Student: What stands out at this site on the target, a GFA family protein from Gammaproteobacteria?

Tutor: A phenylalanine on a target helix, which the starting 79-residue minibinder surrounds with side chains. All structures and binding effects here are computed by a model, not measured.

Student: These are the sequences.

Target: MKGKCLCQRVTIEVADNSNFDACHCNKCRRWGSGPFLSIDCGSDVTINGNEHISRYQSSKFAERGFCSYCGTHLFYYFIAAEEYFLSLGIIEADIDFNFNCQIFFDKKPDYYQFADSTQVLTEQEVYESFDLVDNIHNIDDL

Starting binder: MSERNERLKEYYREAMESLSPSERKRFRRIFLIFAQLYDEYEDEEELLDRLRERAEKSDNARLVKAAAELFKKMLEEEQ

Predicted starting complex, target first:
Amino acid sequence: MKGKCLCQRVTIEVADNSNFDACHCNKCRRWGSGPFLSIDCGSDVTINGNEHISRYQSSKFAERGFCSYCGTHLFYYFIAAEEYFLSLGIIEADIDFNFNCQIFFDKKPDYYQFADSTQVLTEQEVYESFDLVDNIHNIDDL
Amino acid sequence: MSERNERLKEYYREAMESLSPSERKRFRRIFLIFAQLYDEYEDEEELLDRLRERAEKSDNARLVKAAAELFKKMLEEEQ
Repeated sequence: MKGKCLCQRVTIEVADNSNFDACHCNKCRRWGSGPFLSIDCGSDVTINGNEHISRYQSSKFAERGFCSYCGTHLFYYFIAAEEYFLSLGIIEADIDFNFNCQIFFDKKPDYYQFADSTQVLTEQEVYESFDLVDNIHNIDDL
Repeated sequence: MSERNERLKEYYREAMESLSPSERKRFRRIFLIFAQLYDEYEDEEELLDRLRERAEKSDNARLVKAAAELFKKMLEEEQ
């Protein structure tokens, strides 16, 4: 599947993945004025127009990428692992996306709600998910 | 800045090379969880202590301990 910024100077190609999550953490909401809806795309990402990407290092371990011309938010990037979480909103694909999970749900303000029924994880439950790492994603191993 | 990022990538690669192929996928997930939790914590020592305590109770204890040591090494890296 392929993603594009508003001005189309940046295009990003990734393997198909229908699962997206919402992150309600403070940094995500400050960056985009709402939760960050993203798809875990790993490292196998092809970027065209990389010269038009600005990268802001938002923590010791992560960058947030956006188009330098039109400002479209593109991804969250884990530096050490070279792994991308693409913004759902840039993706152009004719697939049925699945709203999989809401993380940092205890950080979500009261002024919005998603109508969808999803699994939700508090900060502590994200911490505790280490034991579920193999069980949760065994289907993805097929 | 660029120099620090290249060292972080090197440390990550070195940690991954010490693991079997099947362990690498699990380690990646554990490490991503550490990075997500770090964005919400301001106290690095408290986070590391919680991660070590969790490692003693985990079915993935070896991998969680390895991820915690890598994470500590990266936090000590300054530029």

Tutor: That phenylalanine is the target's Phe130. Changed residues will always be the binder's, and their partners the target's.

Student: In helix 2, Gln36 rests on Phe104, while the loop's Asp59 grazes Asp131. What about Gln36 to Leu with Asp59 to Lys?

Tutor: Computed binding goes up, making this the current lead. Leu36 keeps Phe104, and Lys59 makes a backbone hydrogen bond to Asp131. Leucine probably suits the aromatic surface, and removing an acid near Asp131 may also help.

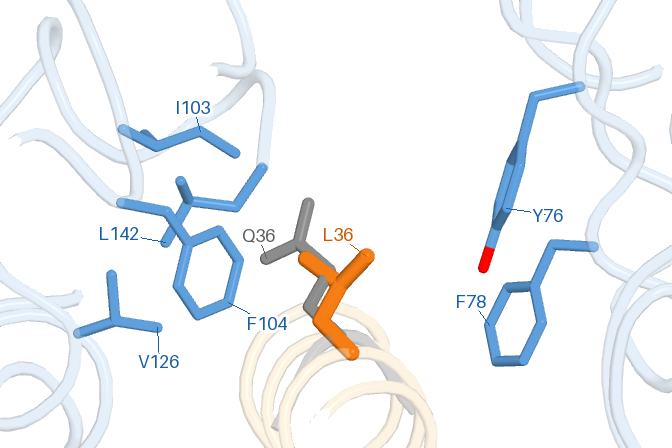
Gln36 to Leu near the target's Tyr76, Phe78 and Phe104, with the old side chain gray, the new one orange and target residues blue. Each close-up shows one of several predicted models, with close polar atoms joined by dashes; only those that persist from model to model count as bonds in the text.

Student: Arg4 hydrogen-bonds to Lys60's backbone, and Arg50 to Gln124 and Tyr127. Suppose we take Arg4 to Ala and Arg50 to His?

Tutor: The predicted effect is neutral, so the lead stays. Ala4 has no steady partner and His50 retains only Tyr127, suggesting the lost bonds contribute little.

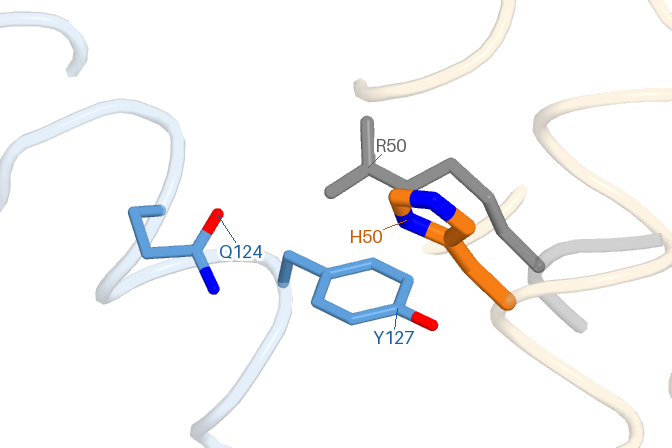
Arg50 to His beside the target's Gln124 and Tyr127.

Student: Lys9, in helix 1, lies against Ile79, Ala80 and Glu82, and Glu40 against Phe104. How do Lys9 to Ile and Glu40 to Gln fare?

Tutor: The calculation favors them, and both carry forward. Ile9 touches Ala80 and Glu82, and Gln40 keeps Phe104. Uncharged side chains may sit more comfortably on these largely nonpolar patches.

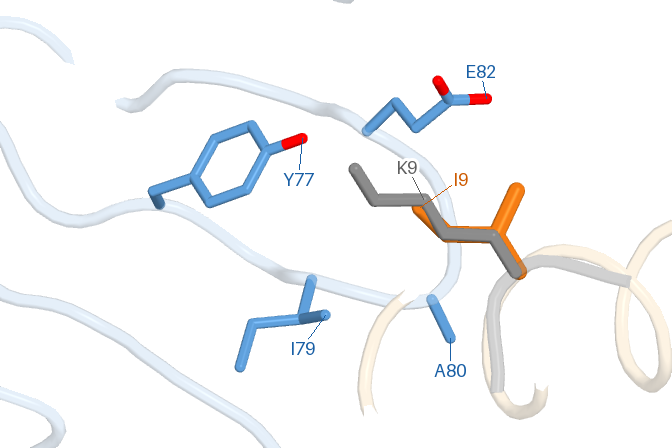
Lys9 to Ile near the target's Ile79, Ala80 and Glu82.

Student: Tyr38 covers Ser59, Lys60 and Phe61; Arg54 touches Tyr127 and Phe130 and bonds to Glu128 and Asp131. And Tyr38 to His with Arg54 to Leu?

Tutor: The pair is predicted to be tolerated, without displacing the lead. His38 keeps Lys60 and Phe61, and Leu54 keeps both aromatics, so packing may matter more here than the arginine's polar bonds.

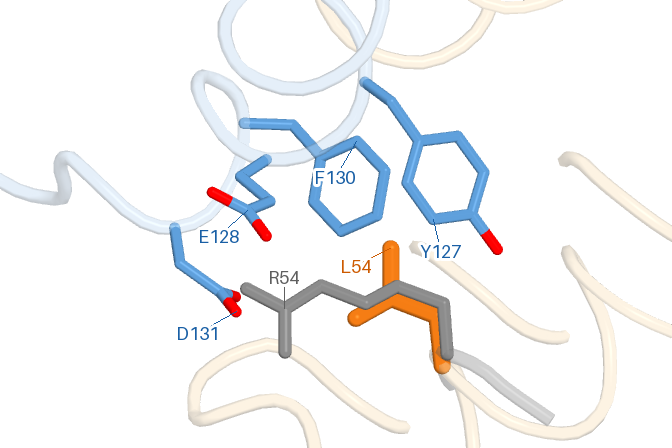
Arg54 to Leu by the target's Tyr127, Phe130 and Asp131.

Student: With Arg4 on Lys60 and Ile9 on Ala80 and Glu82, what do Arg4 to Leu and Ile9 to Met do?

Tutor: Computed binding goes down. Leu4 hardly reaches Lys60, while Met9 adds Ile79. Since losing Arg4 was tolerated earlier, the flexible methionine is a plausible cause, though it isn't isolated.

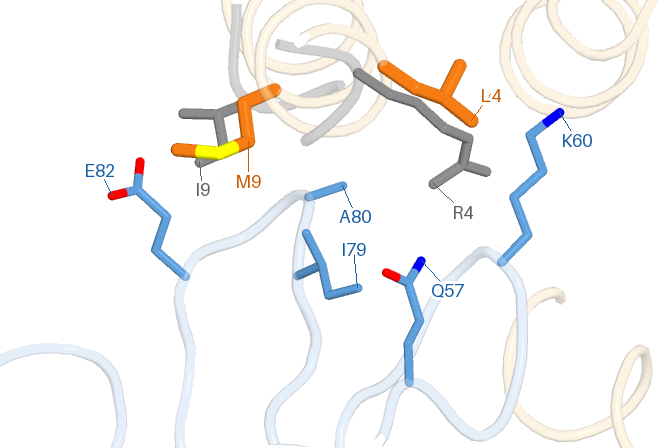
Ile9 to Met and Arg4 to Leu near the target's Lys60, Ile79 and Ala80.

Student: Leu32 sits on Phe78 and Phe85, Ser58 hydrogen-bonds to Asp131, and Leu75 meets Phe61. What of Leu32 to Tyr, Ser58 to Lys and Leu75 to Tyr?

Tutor: That variant is far less likely to bind, by the model. Tyr32 keeps both rings, Lys58 forms a salt bridge with Asp131, and Tyr75 trades Phe61 for Lys60. The tyrosines may be too bulky or polar for these spots.

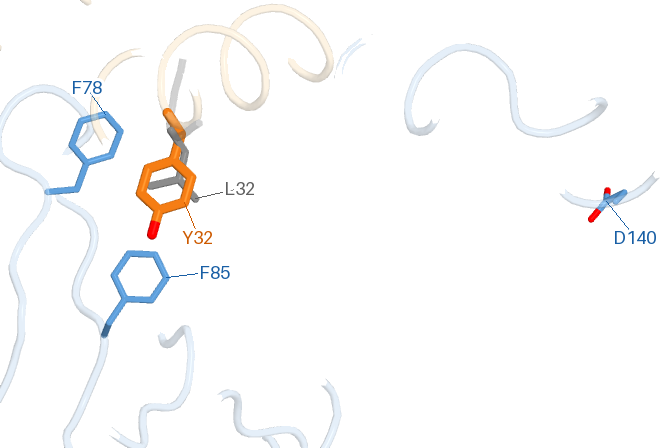
Leu32 to Tyr beside the target's Phe78 and Phe85.

Student: Phe31 touches Phe78, Tyr41 brushes Glu123, and Lys59 has its backbone bond to Asp131. What follows from Phe31 to Tyr, Tyr41 to His and Lys59 to Asn?

Tutor: The predicted effect is strongly positive, and this becomes the current lead. Tyr31 rests on Ala81, His41 hydrogen-bonds to Glu123, and Asn59 only skims Asp131. The binder's Arg29 also gains Ser129 and Ile139. Histidine's new bond could contribute, but the credit can't be divided.

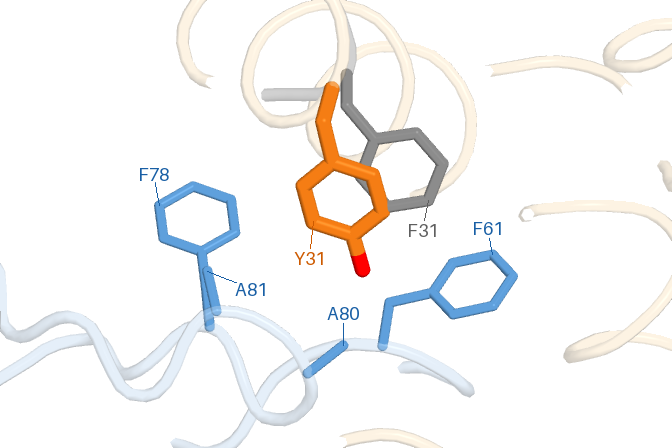
Phe31 to Tyr near the target's Phe78, Ala80 and Ala81.

Student: Arg29 now contacts Ser129, Ile139 and Asp140, while Ile33 lies on Val126 and Phe130. How about Arg29 to Trp and Ile33 to Trp?

Tutor: The calculation disfavors them. Trp29 moves to Val133 and His137, and Trp33 adds Ser129 and Ile136. The extra bulk perhaps cannot repay losing arginine's hydrogen bond and salt bridge.

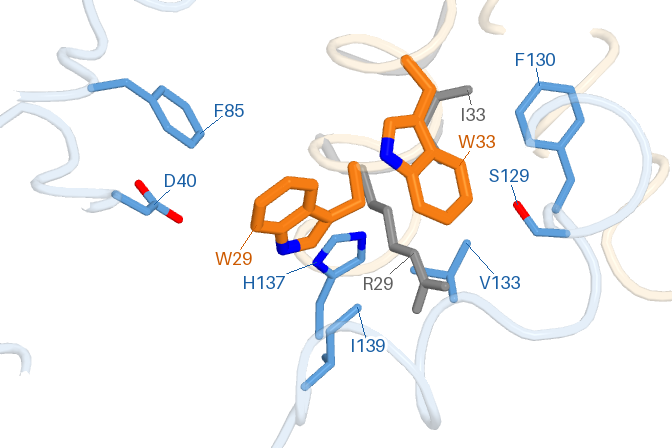
Ile33 to Trp and Arg29 to Trp near the target's Ser129, Phe130, Val133 and His137.

Student: Tyr12 lies over Ala80 and Ala81, and Leu36 now reaches Tyr76, Phe78 and Phe104. What happens with Tyr12 to Phe and Leu36 to Ile?

Tutor: Computed binding goes down sharply. Phe12 keeps both alanines, but Ile36 loses Tyr76, and the binder's Arg28 loses its salt bridge to Asp40. Isoleucine's branching may fit poorly, though the missing tyrosine hydroxyl could matter too.

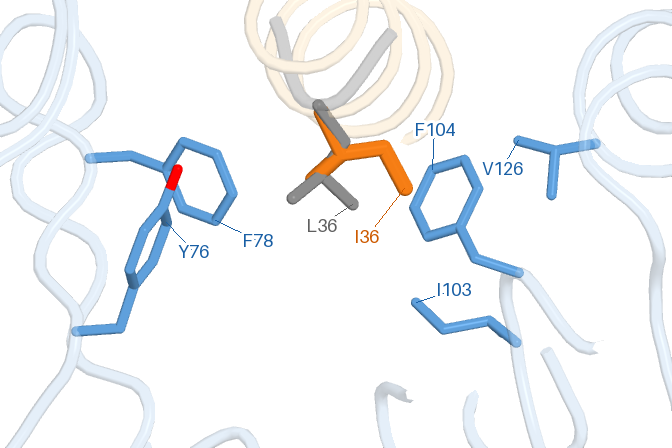
Leu36 to Ile among the target's Tyr76, Phe78 and Phe104.

Student: Leu32 has Phe78 and Phe85, and Glu44 forms a salt bridge with Lys60. And Leu32 to Glu with Glu44 to Gln?

Tutor: They are predicted to be very damaging. Gln44 still hydrogen-bonds to Lys60, but Glu32 leaves Phe85 and sits near Asp40, Glu83 and Asp140. Repulsion among those acids is a likely reason.

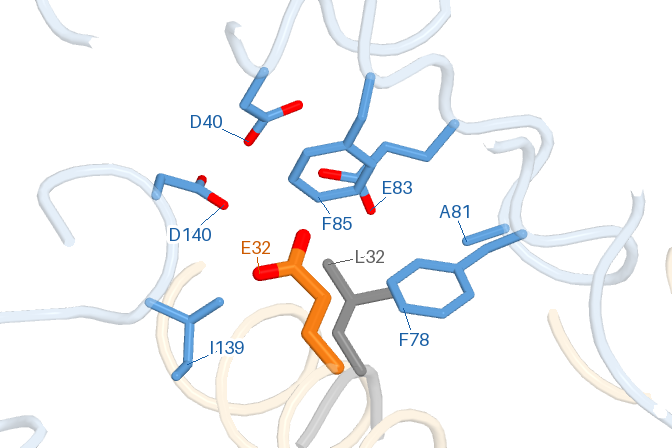
Leu32 to Glu near the target's Asp40, Phe78, Glu83 and Asp140.

Student: Take Tyr12 to Ser, Ile33 to Lys and Phe71 to Tyr. The originals touch Ala80 and Ala81, Val126 and Phe130, and Phe61, respectively.

Tutor: The predicted effect is strongly negative. Ser12 bonds to Ala80's backbone but loses Ala81, Lys33 adds hydrogen bonds to Ser129, and Tyr71 keeps Phe61. The new bonds probably don't offset lost coverage and a charge against nonpolar surface.

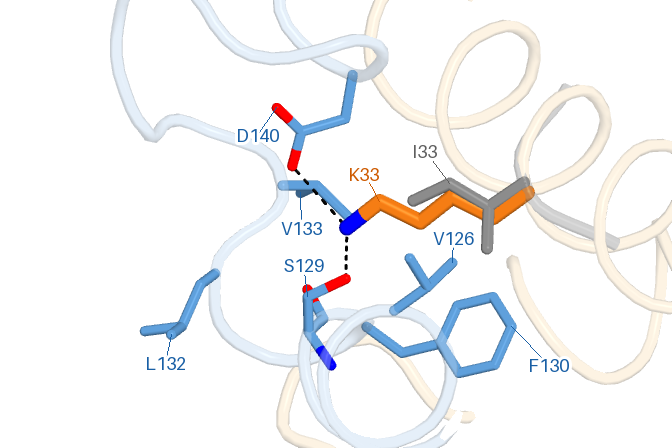
Ile33 to Lys beside the target's Val126, Ser129 and Phe130.

Student: Asn5 hydrogen-bonds to Glu63, Gln40 touches Cys25 and Phe104, and Glu44 pairs with Lys60. What about Asn5 to Asp, Gln40 to His and Glu44 to Ala?

Tutor: By the model, binding becomes much less likely. His40 keeps its partners, but Asp5 puts a negative charge beside Glu63, and Ala44 gives up the salt bridge. Either electrostatic change could be responsible.

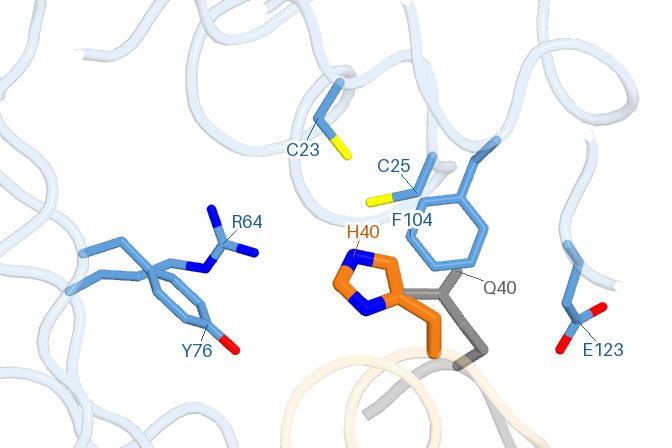
Gln40 to His near the target's Cys25, Phe104 and Glu123.

Student: Phe34 spans Tyr127 and Phe130, and Ala35 faces Phe78. How do Phe34 to Met and Ala35 to Glu compare?

Tutor: The variant is disfavored by the calculation. Met34 retains only Phe130, and Glu35 lies against Phe61 and Phe78, where aromatic neighbors presumably do little to stabilize its charge.

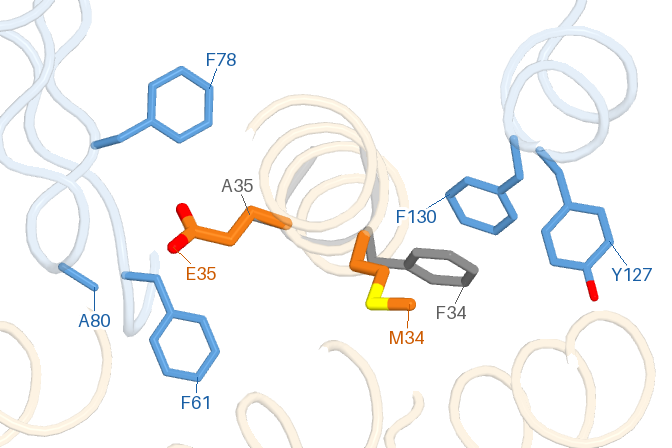
Ala35 to Glu and Phe34 to Met with the target's Phe61, Phe78, Tyr127 and Phe130.

Student: Leu36 has its aromatic partners, and Glu53 hydrogen-bonds to Tyr127. Suppose we take Leu36 to Ser and Glu53 to Met?

Tutor: Computed binding goes down. Ser36 reaches only Phe104, and Met53 has no lasting contact. Serine probably leaves the aromatic pocket underfilled, and the lost hydrogen bond may add to the cost.

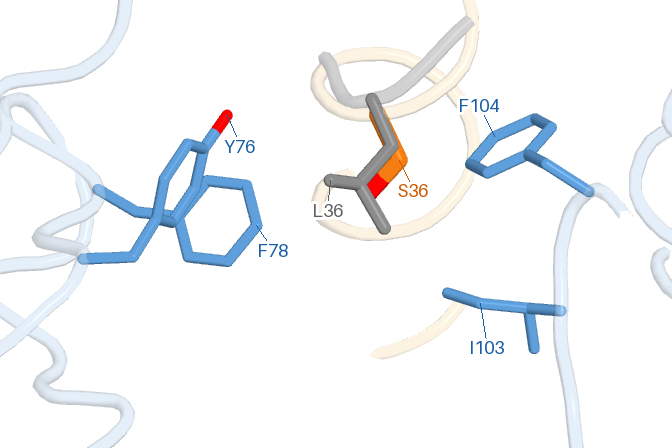
Leu36 to Ser among the target's Tyr76, Phe78 and Phe104.

Student: What of Arg29 to Tyr, Gln40 to Ser and His41 to Arg? At present they hold Ser129, Ile139 and Asp140; Cys25 and Phe104; and Glu123.

Tutor: Together they are predicted to be highly damaging. Tyr29 packs broadly but lacks the Asp140 salt bridge, Ser40 trades Cys25 for Glu123, and Arg41 forms a salt bridge with Glu123. Losing Asp140 may matter, but the contacts don't explain so large a drop.

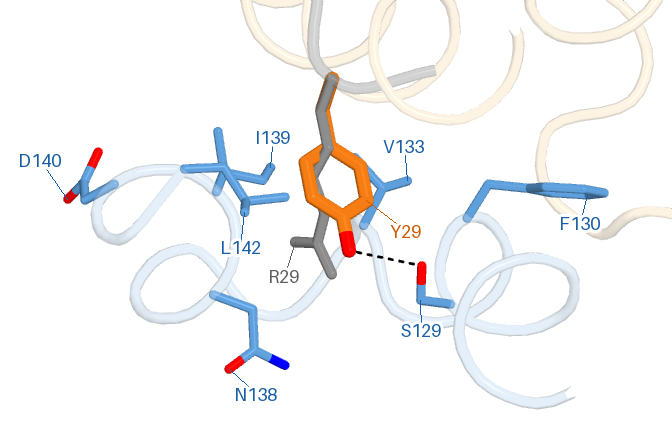
Arg29 to Tyr near the target's Ser129, Val133, Ile139 and Asp140.

Student: Ile9 touches Ala80 and Glu82, and Val64, in helix 4, touches Phe130. And Ile9 to Val with Val64 to Ile?

Tutor: The predicted effect is negative. Both keep their partners, so the local contacts offer no explanation. Elsewhere, the binder's Arg29 loses Ser129 and Ile139, perhaps through a small shift in fit.

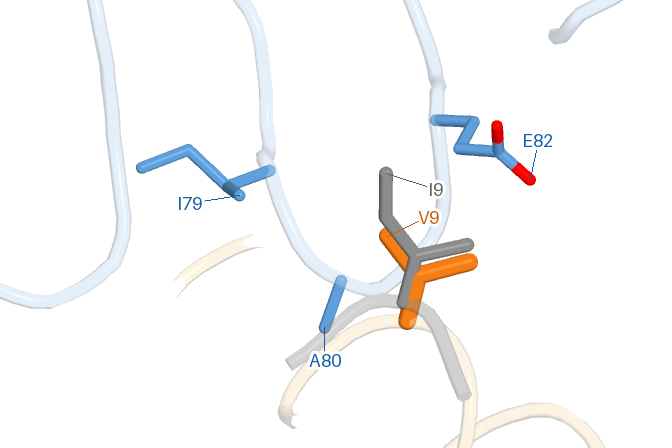
Ile9 to Val beside the target's Ile79, Ala80 and Glu82.

Student: Tyr31 rests on Ala81, and Leu75 on Phe61. What do Tyr31 to Arg and Leu75 to Ala do?

Tutor: They make binding less likely, by the model. Arg31 touches Phe78 and pairs with Glu83, while Ala75 keeps Phe61 and adds a backbone bond to Lys60. The binder's Leu32 loses Phe78, so disturbed packing may outweigh the polar gains.

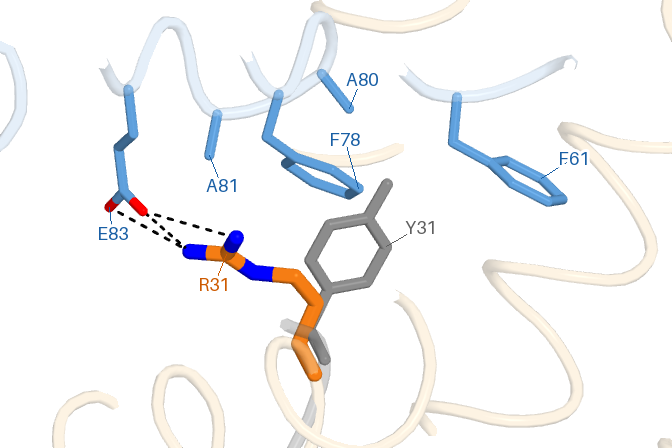
Tyr31 to Arg near the target's Phe78, Ala81 and Glu83.

Student: Leu36 meets Tyr76, Phe78 and Phe104, while Arg50 now pairs with Glu123 and touches Tyr127. How about Leu36 to Arg and Arg50 to Lys?

Tutor: The calculation strongly disfavors them. Arg36 touches Phe78 and Ile103, leaving the other rings, and Lys50 loses Glu123. A charge probably suits this hydrophobic pocket poorly.

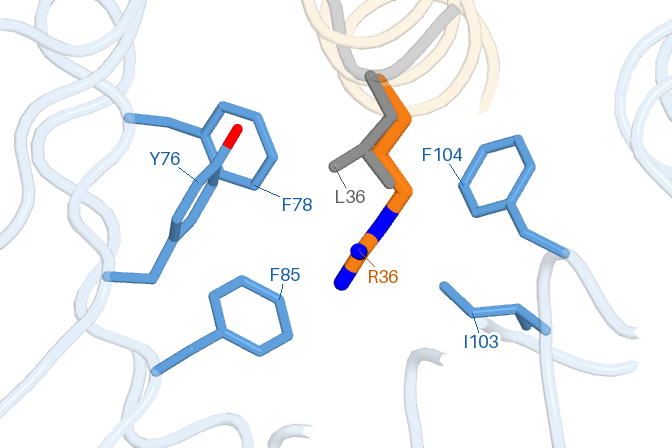
Leu36 to Arg among the target's Tyr76, Phe78, Ile103 and Phe104.

Student: Which design comes out best overall?

Tutor: The current lead, with Ile9, Tyr31, Leu36, Gln40, His41 and Asn59. Its computed binding is far above the start's, and its predicted interface is confident.

Final binder: MSERNERLIEYYREAMESLSPSERKRFRRIYLIFALLYDQHEDEEELLDRLRERAEKSNNARLVKAAAELFKKMLEEEQ

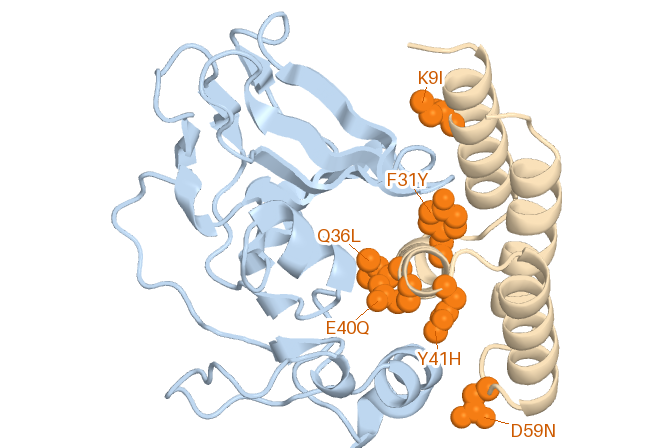
The final complex, with the target pale blue, the binder pale orange and side chains that differ from the start as orange spheres.

Student: So what does this target want from a binder?

Tutor: Changes always came in groups, so single positions are inferences. The predictions favor a hydrophobic face on helix 2: Leu32 against the target's Phe78 and Phe85, Leu36 against Tyr76, Phe78 and Phe104, and Ile33 and Phe34 against the helix bearing Phe130. The binder's Ile9, Tyr12 and Tyr31 cover the target's Ala80 and Ala81 loop, and neutral Gln40 sits on Phe104.

Around that core, they favor matched polar partners: the binder's Arg29 with Asp140, His41 with Glu123, and Glu44 with Lys60. Binder positions 38 and 54 appear more forgiving. They disfavor charges at binder positions 32, 33, 35 and 36, acids beside the target's acids, large rings at 29, 32 and 33, and extra polar bonds gained at the expense of packing.